The starting design was a nanobody against the U6 snRNA-associated Sm-like protein LSm1. All structures and effects described here came from prediction and may not reflect real binding.

Target: MSFSNASLCDEVDKKLIVVLRDGKKFIGVMRTFDQFANIILQDTVERIYVGNCYSDKYLGVFFIRGDNVVILGEIVCLEYESIG

Starting design: QVQLVESGGGSVQAGGSLRLSCAASGQTSLINRVGWFRQAPGKEREGVAALLPLLPDTYYADSVKGRFTVSLDNAKNTVYLQMNSLKPEDTALYYCAARTAYDLASGRRTFDIYWGQGTQVTVSA

The predicted pose of the binder on its target:
Amino acid sequence: MSFSNASLCDEVDKKLIVVLRDGKKFIGVMRTFDQFANIILQDTVERIYVGNCYSDKYLGVFFIRGDNVVILGEIVCLEYESIG
Amino acid sequence: QVQLVESGGGSVQAGGSLRLSCAASGQTSLINRVGWFRQAPGKEREGVAALLPLLPDTYYADSVKGRFTVSLDNAKNTVYLQMNSLKPEDTALYYCAARTAYDLASGRRTFDIYWGQGTQVTVSA
């Protein structure tokens, strides 16, 4: 799969949740990426889950190796979305 | 592909309650957000409540906060909207919508939005 396609470009400057192979979850604003899905997030927290609760550990500017990334989800709350 | 089917709409007097259901089928493991939206005649569609499973977290419009509750039944792949203390201004066509995540492990393009057909809620004074 190619990571250089336009769909990742559309997510620059958006708040994302990033899920890694080890299950860790990071929340931040994606500022850059490359063809290998190496990602730089800004205002990053790691969301750490204990039982039914979580706490956020602030990391600031954070680099994520692309080979650890499994899922990228855009954080969108109540905004109306186009069909399609 | 994700398919969404709403149910539970109907007519009720002000102060009453209704529970909407949104049954999801297909590739539901890719769902990043399930939301309830509504559209009254002559108005734009607006967000009512949303659940983001990956976080997890829930969000509510100010106009429904404290009265509406969104929840998920993972075993049934069904999202509910419990609507209490209903008001005439809650009258609208209610839609369920699902937004997918980008899944790099499977190679799927997943930033898609799927909509149900809507279910009517009518609240009389």

Residues are numbered sequentially along each chain, without an antibody numbering scheme. In CDR2, the binder's Leu52, Leu54 and Leu55 covered the target's Ile17, Ile27 and Ile75. In CDR3, Tyr102 and Leu104 made backbone hydrogen bonds to the strand carrying target Val70 and Leu72, while Arg99 formed salt bridges with target Glu74 and Glu81. CDR1 lay against target Gly73, Glu74 and Val76, and the framework residues Phe37, Arg45 and Trp115 gathered around target Tyr80.

## Design 1: V34I/F111Y

V34I/F111Y was predicted to stabilize the complex and became the running best. Binder Phe111 had rested against target Glu11, whereas tyrosine used its added hydroxyl to hydrogen bond with target Glu81, a plausible advantage among acidic side chains. Binder Tyr102 also gained contact with target Ala6. Position 34 in CDR1 had no lasting target contact before or after, though an indirect contribution could not be excluded.

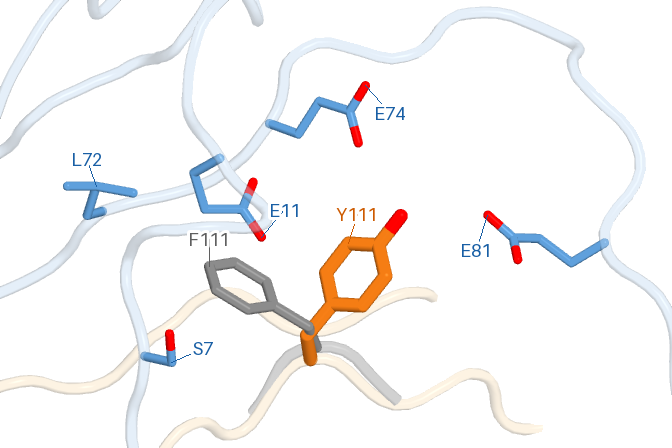
F111Y near target Glu11, Glu74 and Glu81, with the old side chain gray, the new one orange and target residues blue. These views use one predicted model apiece and draw its polar contacts as dashes; some don't hold up in repeat predictions, and the text doesn't count them.

## Design 2: N32D/Y102G

The expected effect of N32D/Y102G on affinity was strongly detrimental, and the pair was discarded. No reliable binding arrangement emerged. Glycine removed the ring that had covered target Ala6, Leu8 and Leu72, and probably loosened CDR3. Binder Asn32 had hydrogen bonded to the backbone of target Glu74, where aspartate would bring a negative charge close to another. Either change could have been responsible.

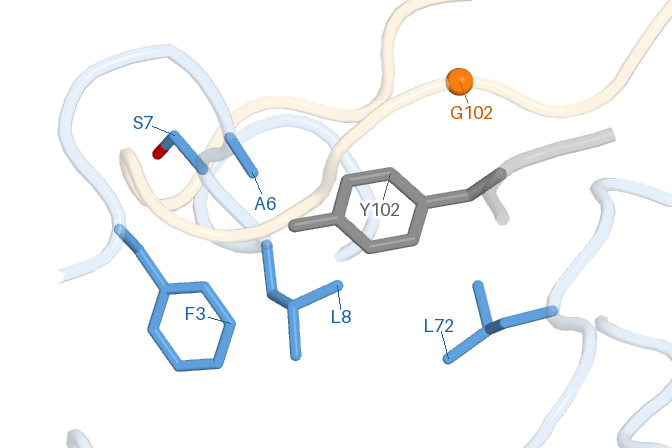
Y102G overlaid on the earlier design's pose, with target Ala6, Leu8 and Leu72.

## Design 3: Y102R/I113V

The Y102R/I113V variant's predicted affinity increased, making it the running best. Arg102 gave up tyrosine's contacts with target Ala6 and Leu8, but kept the packing and backbone bond with Leu72 and added a salt bridge to Glu11. Arginine can do both jobs because its charge sits at the end of a long, partly nonpolar chain. Binder Val113 still touched target Glu81 and now also met Ile83 and Gly84, so both mutations may have helped.

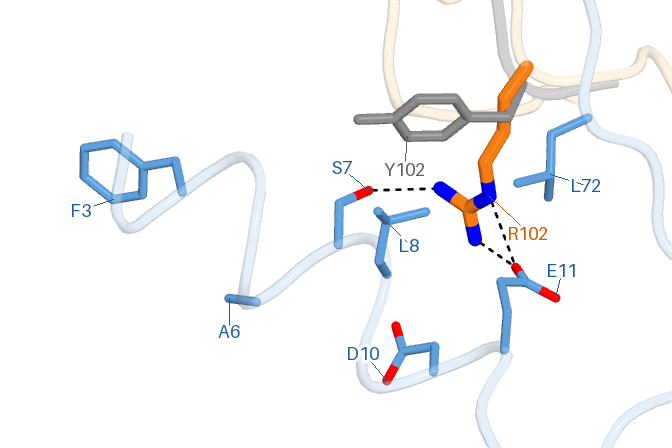
Y102R beside target Leu8, Glu11 and Leu72.

## Design 4: R99L/D112Y

Once R99L/D112Y was made, the modelled interaction was severely undermined, and the running best stood. The nanobody could not be placed with confidence. Leucine could not replace the salt bridges from binder Arg99 to target Glu74 and Glu81, which was the likelier cause. Binder Asp112 had no regular target contact, although tyrosine there might have disturbed the loop.

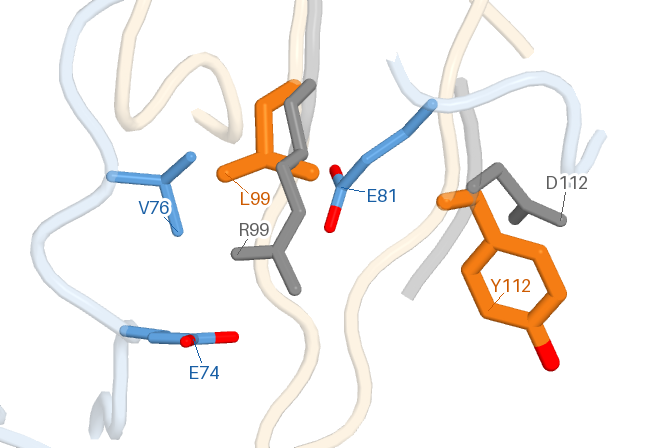
R99L and D112Y overlaid on the earlier design's pose, with target Glu74, Val76 and Glu81.

## Design 5: L55W/R99K/L104Y

L55W/R99K/L104Y greatly destabilized the predicted complex and was dropped. Its binding mode was uncertain. Binder Leu55 had fitted against target Ile17, Ile27 and Ile75, and Leu104 against Val69 and Leu72, so larger rings may have crowded both sites. Lys99 kept the positive charge but lacked arginine's reach and broad hydrogen bonding head. The three effects could not be separated.

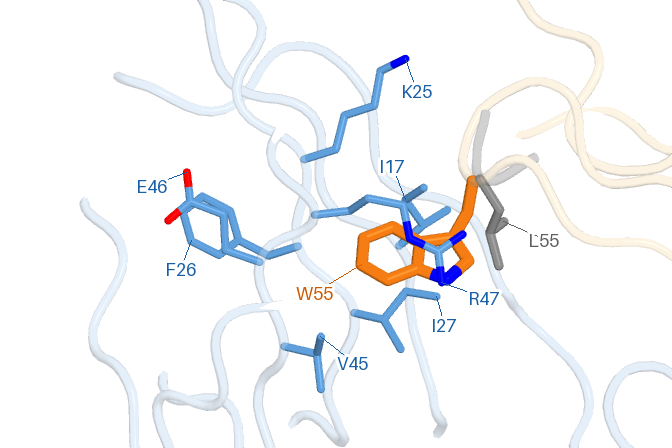
L55W among target Ile17, Lys25, Ile27 and Arg47.

## Design 6: R33N/Y111K

R33N/Y111K had a detrimental effect on computed affinity and was not kept. Binder Arg33 had hydrogen bonded to the backbone of target Cys77 and Glu79; the shorter asparagine bonded to Tyr80 and the Val76 backbone instead. Binder Tyr111 had by now only grazed the target, and lysine added salt bridges to Glu11 and Glu74, but close to the positive target Lys14. The framework also lost contacts with target Glu79 and Tyr80. Together, these costs apparently outweighed the new salt bridges.

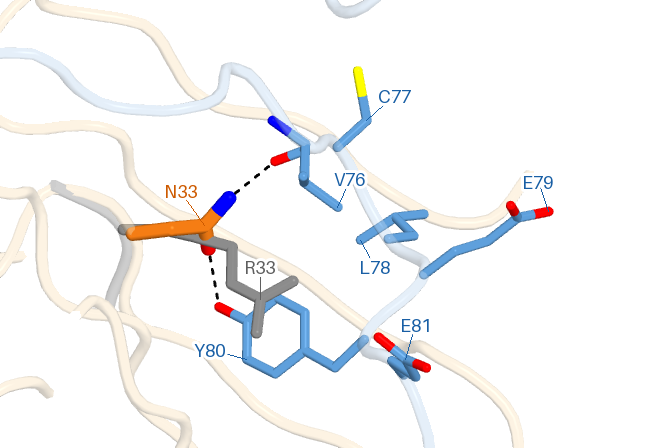
R33N along the target stretch from Val76 to Glu81.

## Design 7: R102Y/S106R/R109Y

Predicted affinity increased for the R102Y/S106R/R109Y variant, which became the running best. The restored Tyr102 traded the salt bridge to target Glu11 for a hydrogen bond, bonded to the Ser7 backbone, and packed against Leu8 and Leu72. Binder Arg109 had contacted target Ser4 and Ser7, whereas Tyr109 lay against Leu8 and paired with its backbone. Position 106 made no persistent contact in either form.

Binder Leu54, Ala101 and Asp103 also gained contact with target Ile71. Better coverage of this hydrophobic surface may explain the gain, and the return to tyrosine suggested that the preferred residue at 102 depended on its neighbours.

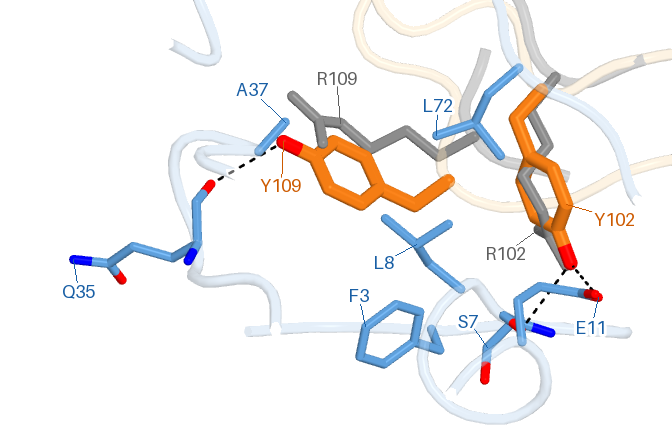
R102Y and R109Y around target Ser7, Leu8, Glu11 and Leu72.

## Design 8: L55F/A105V

With L55F/A105V, the predicted interaction was badly undermined, leaving Design 7 as the running best. No dependable pose was found. Phenylalanine kept binder position 55 hydrophobic, but a flat ring may have fitted the target's isoleucines less well than leucine. Binder Ala105 had sat against target Val70 and paired with its backbone, a close approach that branched valine could have obstructed.

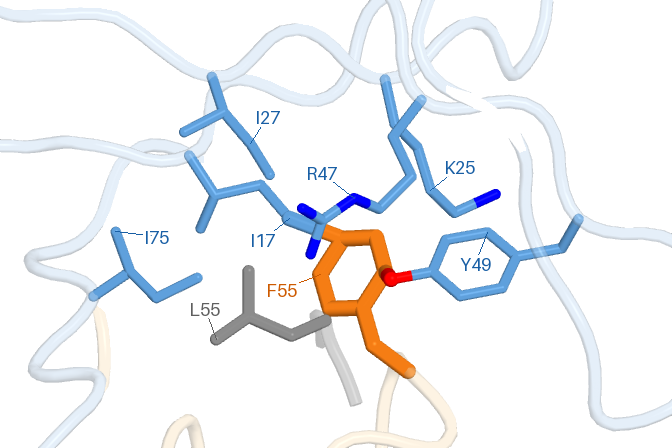
L55F facing target Ile17, Ile27 and Ile75.

## Design 9: Y59W/Y109W

Y59W/Y109W was expected to destabilize the complex and was set aside. Binder Trp109 reached target Phe3, Phe33, Gln35 and Ala37, but lost the backbone pairing with Leu8. In CDR2, Trp59 gained a backbone hydrogen bond from its contact with target Leu78 but no longer touched Cys77. The nanobody shifted, pulling its Phe37 and Arg45 off target Tyr80. The larger rings seemed to win local contacts at the expense of the overall fit.

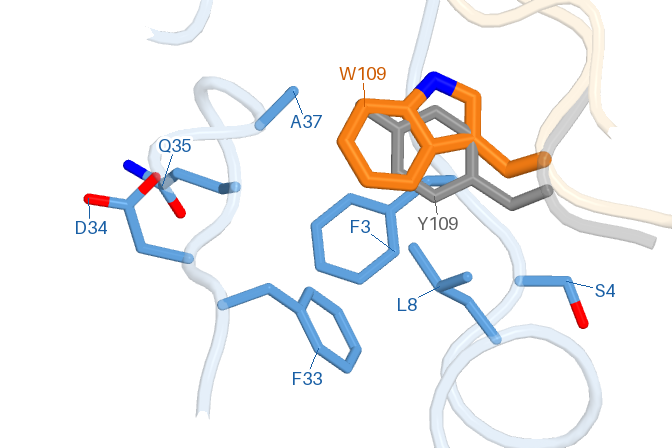
Y109W among target Phe3, Leu8, Phe33, Gln35 and Ala37.

## Design 10: L54A/L55R/R99T

The predicted effect of L54A/L55R/R99T on affinity was highly detrimental, so it went no further. The complex had no trustworthy geometry, and each mutation offered a possible reason. Ala54 shortened a binder side chain that had covered target Ile17 and Ile71. Arg55 brought a charge to the same nonpolar patch, while Thr99 could not form salt bridges with target Glu74 and Glu81.

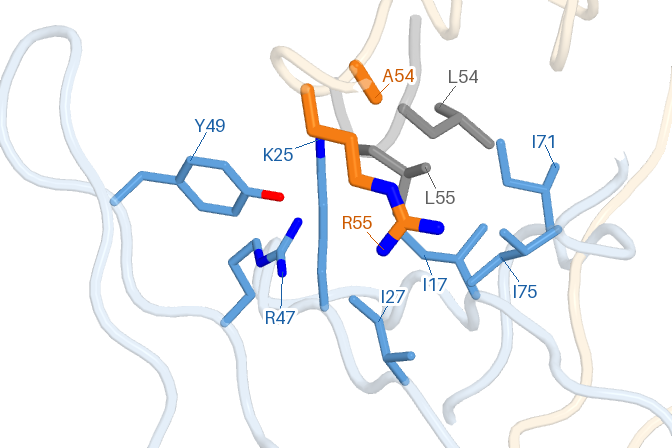
L54A and L55R overlaid on the earlier design's pose, with target Ile17, Ile27, Ile71 and Ile75.

## Design 11: R33H/L55Y

The R33H/L55Y variant's modelled affinity decreased sharply, and the running best was retained. Binder His33 touched only target Tyr80, losing arginine's salt bridge to Glu81 and its bonds to the Cys77 and Glu79 backbone. Binder Tyr55 kept target Ile27 and Ile75, but exchanged Ile17 for Arg47. Its neighbour Leu54 lost a hydrogen bond to target Tyr49, suggesting that the ring had unsettled CDR2.

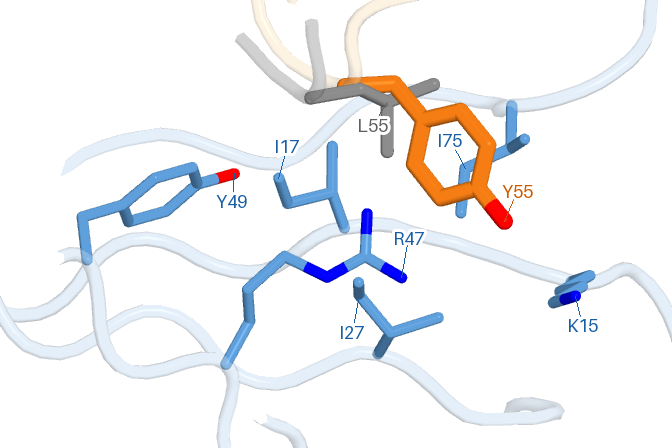
L55Y with target Ile17, Ile27, Arg47 and Tyr49.

## Design 12: L55Y/Y59F

Once L55Y/Y59F was introduced, the computed interaction was greatly weakened, and this pair was also left behind. The nanobody's position was unresolved. Phe59 removed only a hydroxyl from the binder ring that had packed against target Cys77 and Leu78. Suspicion therefore fell more on Tyr55, which had now appeared in two large losses, though never alone.

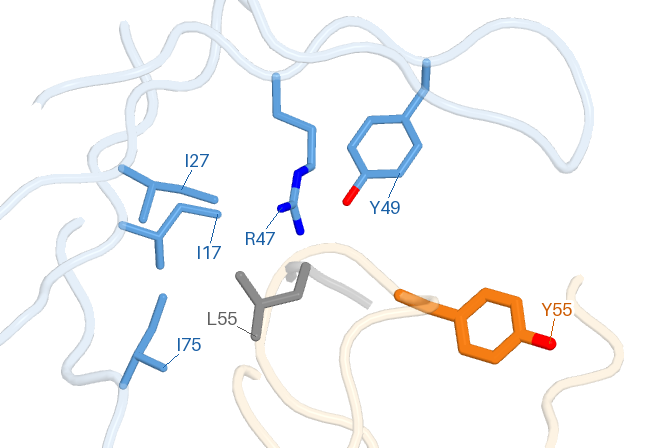
L55Y near target Ile17, Ile27, Tyr49 and Ile75.

## Design 13: D103Y/L104F

D103Y/L104F was predicted to destabilize the complex severely and was not carried forward. It gave no convincing pose. Binder Asp103 had rested on target Ile71, and Leu104 had packed against Val69 and Leu72 while pairing with the Val70 backbone. Two adjacent rings may have been too bulky to let CDR3 lie along this strand.

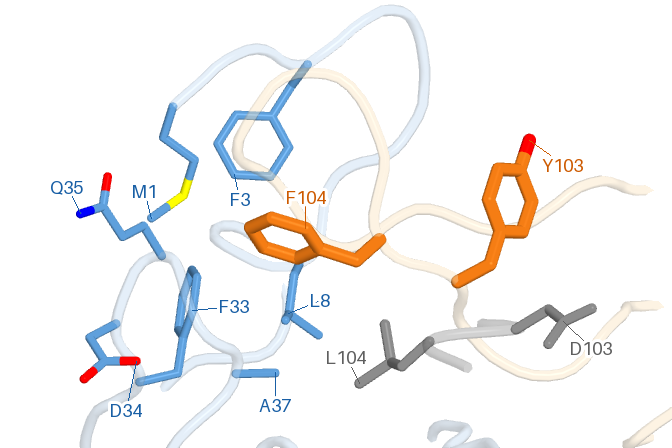
D103Y and L104F overlaid on the earlier design's pose, with target Phe3, Leu8 and Phe33.

## Design 14: Y59W/Y102Q

Y59W/Y102Q was markedly detrimental to expected affinity, and the running best did not change. No clear docking arrangement remained. Binder Gln102 could still offer hydrogen bonds, but lacked both tyrosine's broad surface for target Leu8 and Leu72 and arginine's charge for Glu11. Trp59 had accompanied a smaller loss in Design 9, which pointed toward Gln102 without isolating it.

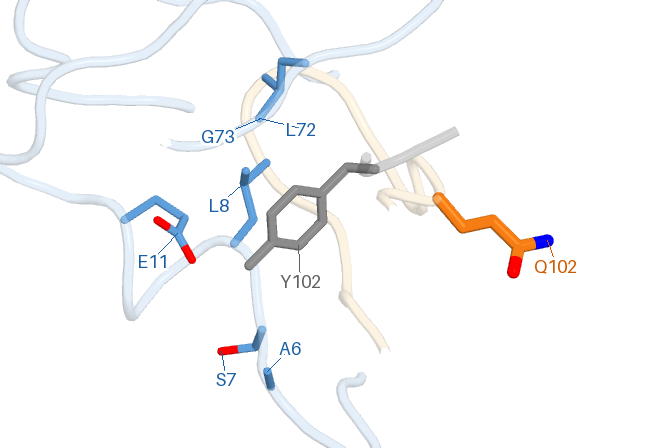
Y102Q overlaid on the earlier design's pose, with target Ser7, Leu8, Glu11 and Leu72.

## Design 15: R33H/Y59T

Predicted affinity decreased for the R33H/Y59T variant, which was not adopted. Binder His33 bonded to the target Glu74 backbone and touched Val76 and Tyr80, but again lacked the salt bridge to Glu81. The small Thr59 kept target Leu78 and lost Cys77. Binder Arg99 also gave up target Glu81 and gained Glu11, so the loss of both arginine links to Glu81 probably contributed. The drop was milder than in Design 11, consistent with an added cost from Tyr55 there.

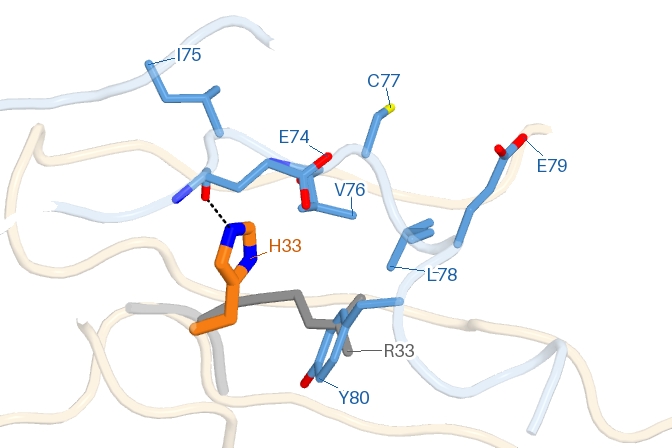
R33H beside target Glu74, Val76 and Tyr80.

## Design 16: N32D/A50G/R99F

With N32D/A50G/R99F in place, the modelled interaction was heavily undermined, and the mutations were discarded. The pose was too uncertain to interpret. Asp32 and Phe99 together added a negative charge and removed a positive one beside target Glu74, probably a poor match for this acidic region. Binder Ala50 had only brushed target Cys77 and Leu78, so its contacts said little about the effect of glycine.

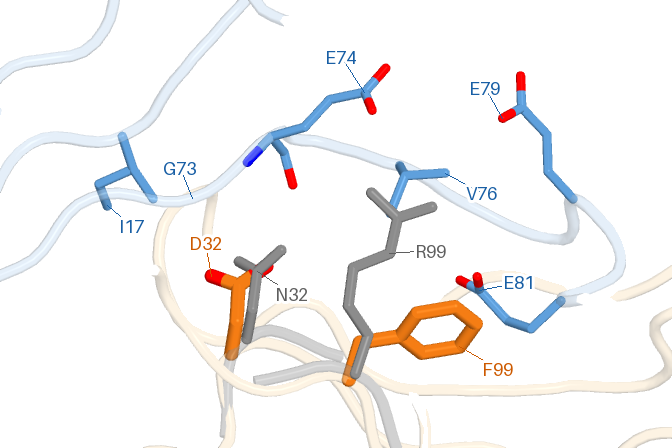
N32D and R99F overlaid on the earlier design's pose, with target Gly73, Glu74 and Glu81.

## What the predictions favored

Design 7 was the best overall, with a confidently modelled interface and much stronger predicted binding than the start. It carried V34I, S106R, R109Y, F111Y and I113V.

Final design: QVQLVESGGGSVQAGGSLRLSCAASGQTSLINRIGWFRQAPGKEREGVAALLPLLPDTYYADSVKGRFTVSLDNAKNTVYLQMNSLKPEDTALYYCAARTAYDLARGRYTYDVYWGQGTQVTVSA

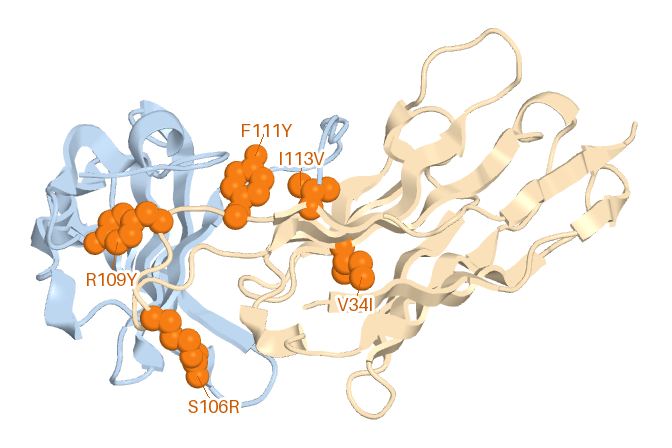
The final complex, with the target pale blue, the binder pale orange and side chains that differ from the start as orange spheres.

Because mutations always came in groups, each preference is an inference. Around target Ile17, Ile27 and Ile75, the predictions favored leucines in CDR2; every design that replaced Leu55 fared far worse. Along target Val69 to Leu72, they favored close backbone pairing, with leucine at binder position 104 and alanine at 105. Near target Leu8 and Glu11, position 102 suited tyrosine or arginine, which combine packing with a polar tip, and the best design paired Tyr102 with Tyr109.

The target's acidic Glu74 and Glu81 called for arginines at binder positions 33 and 99, with neutral Asn32 nearby. Tyr59 against target Cys77 and Leu78, and the framework around target Tyr80, completed the interface. The predictions argued against rings at 55 or 104, replacing either arginine, adding negative charge beside Glu74, and gaining local contacts that pulled the framework away from Tyr80.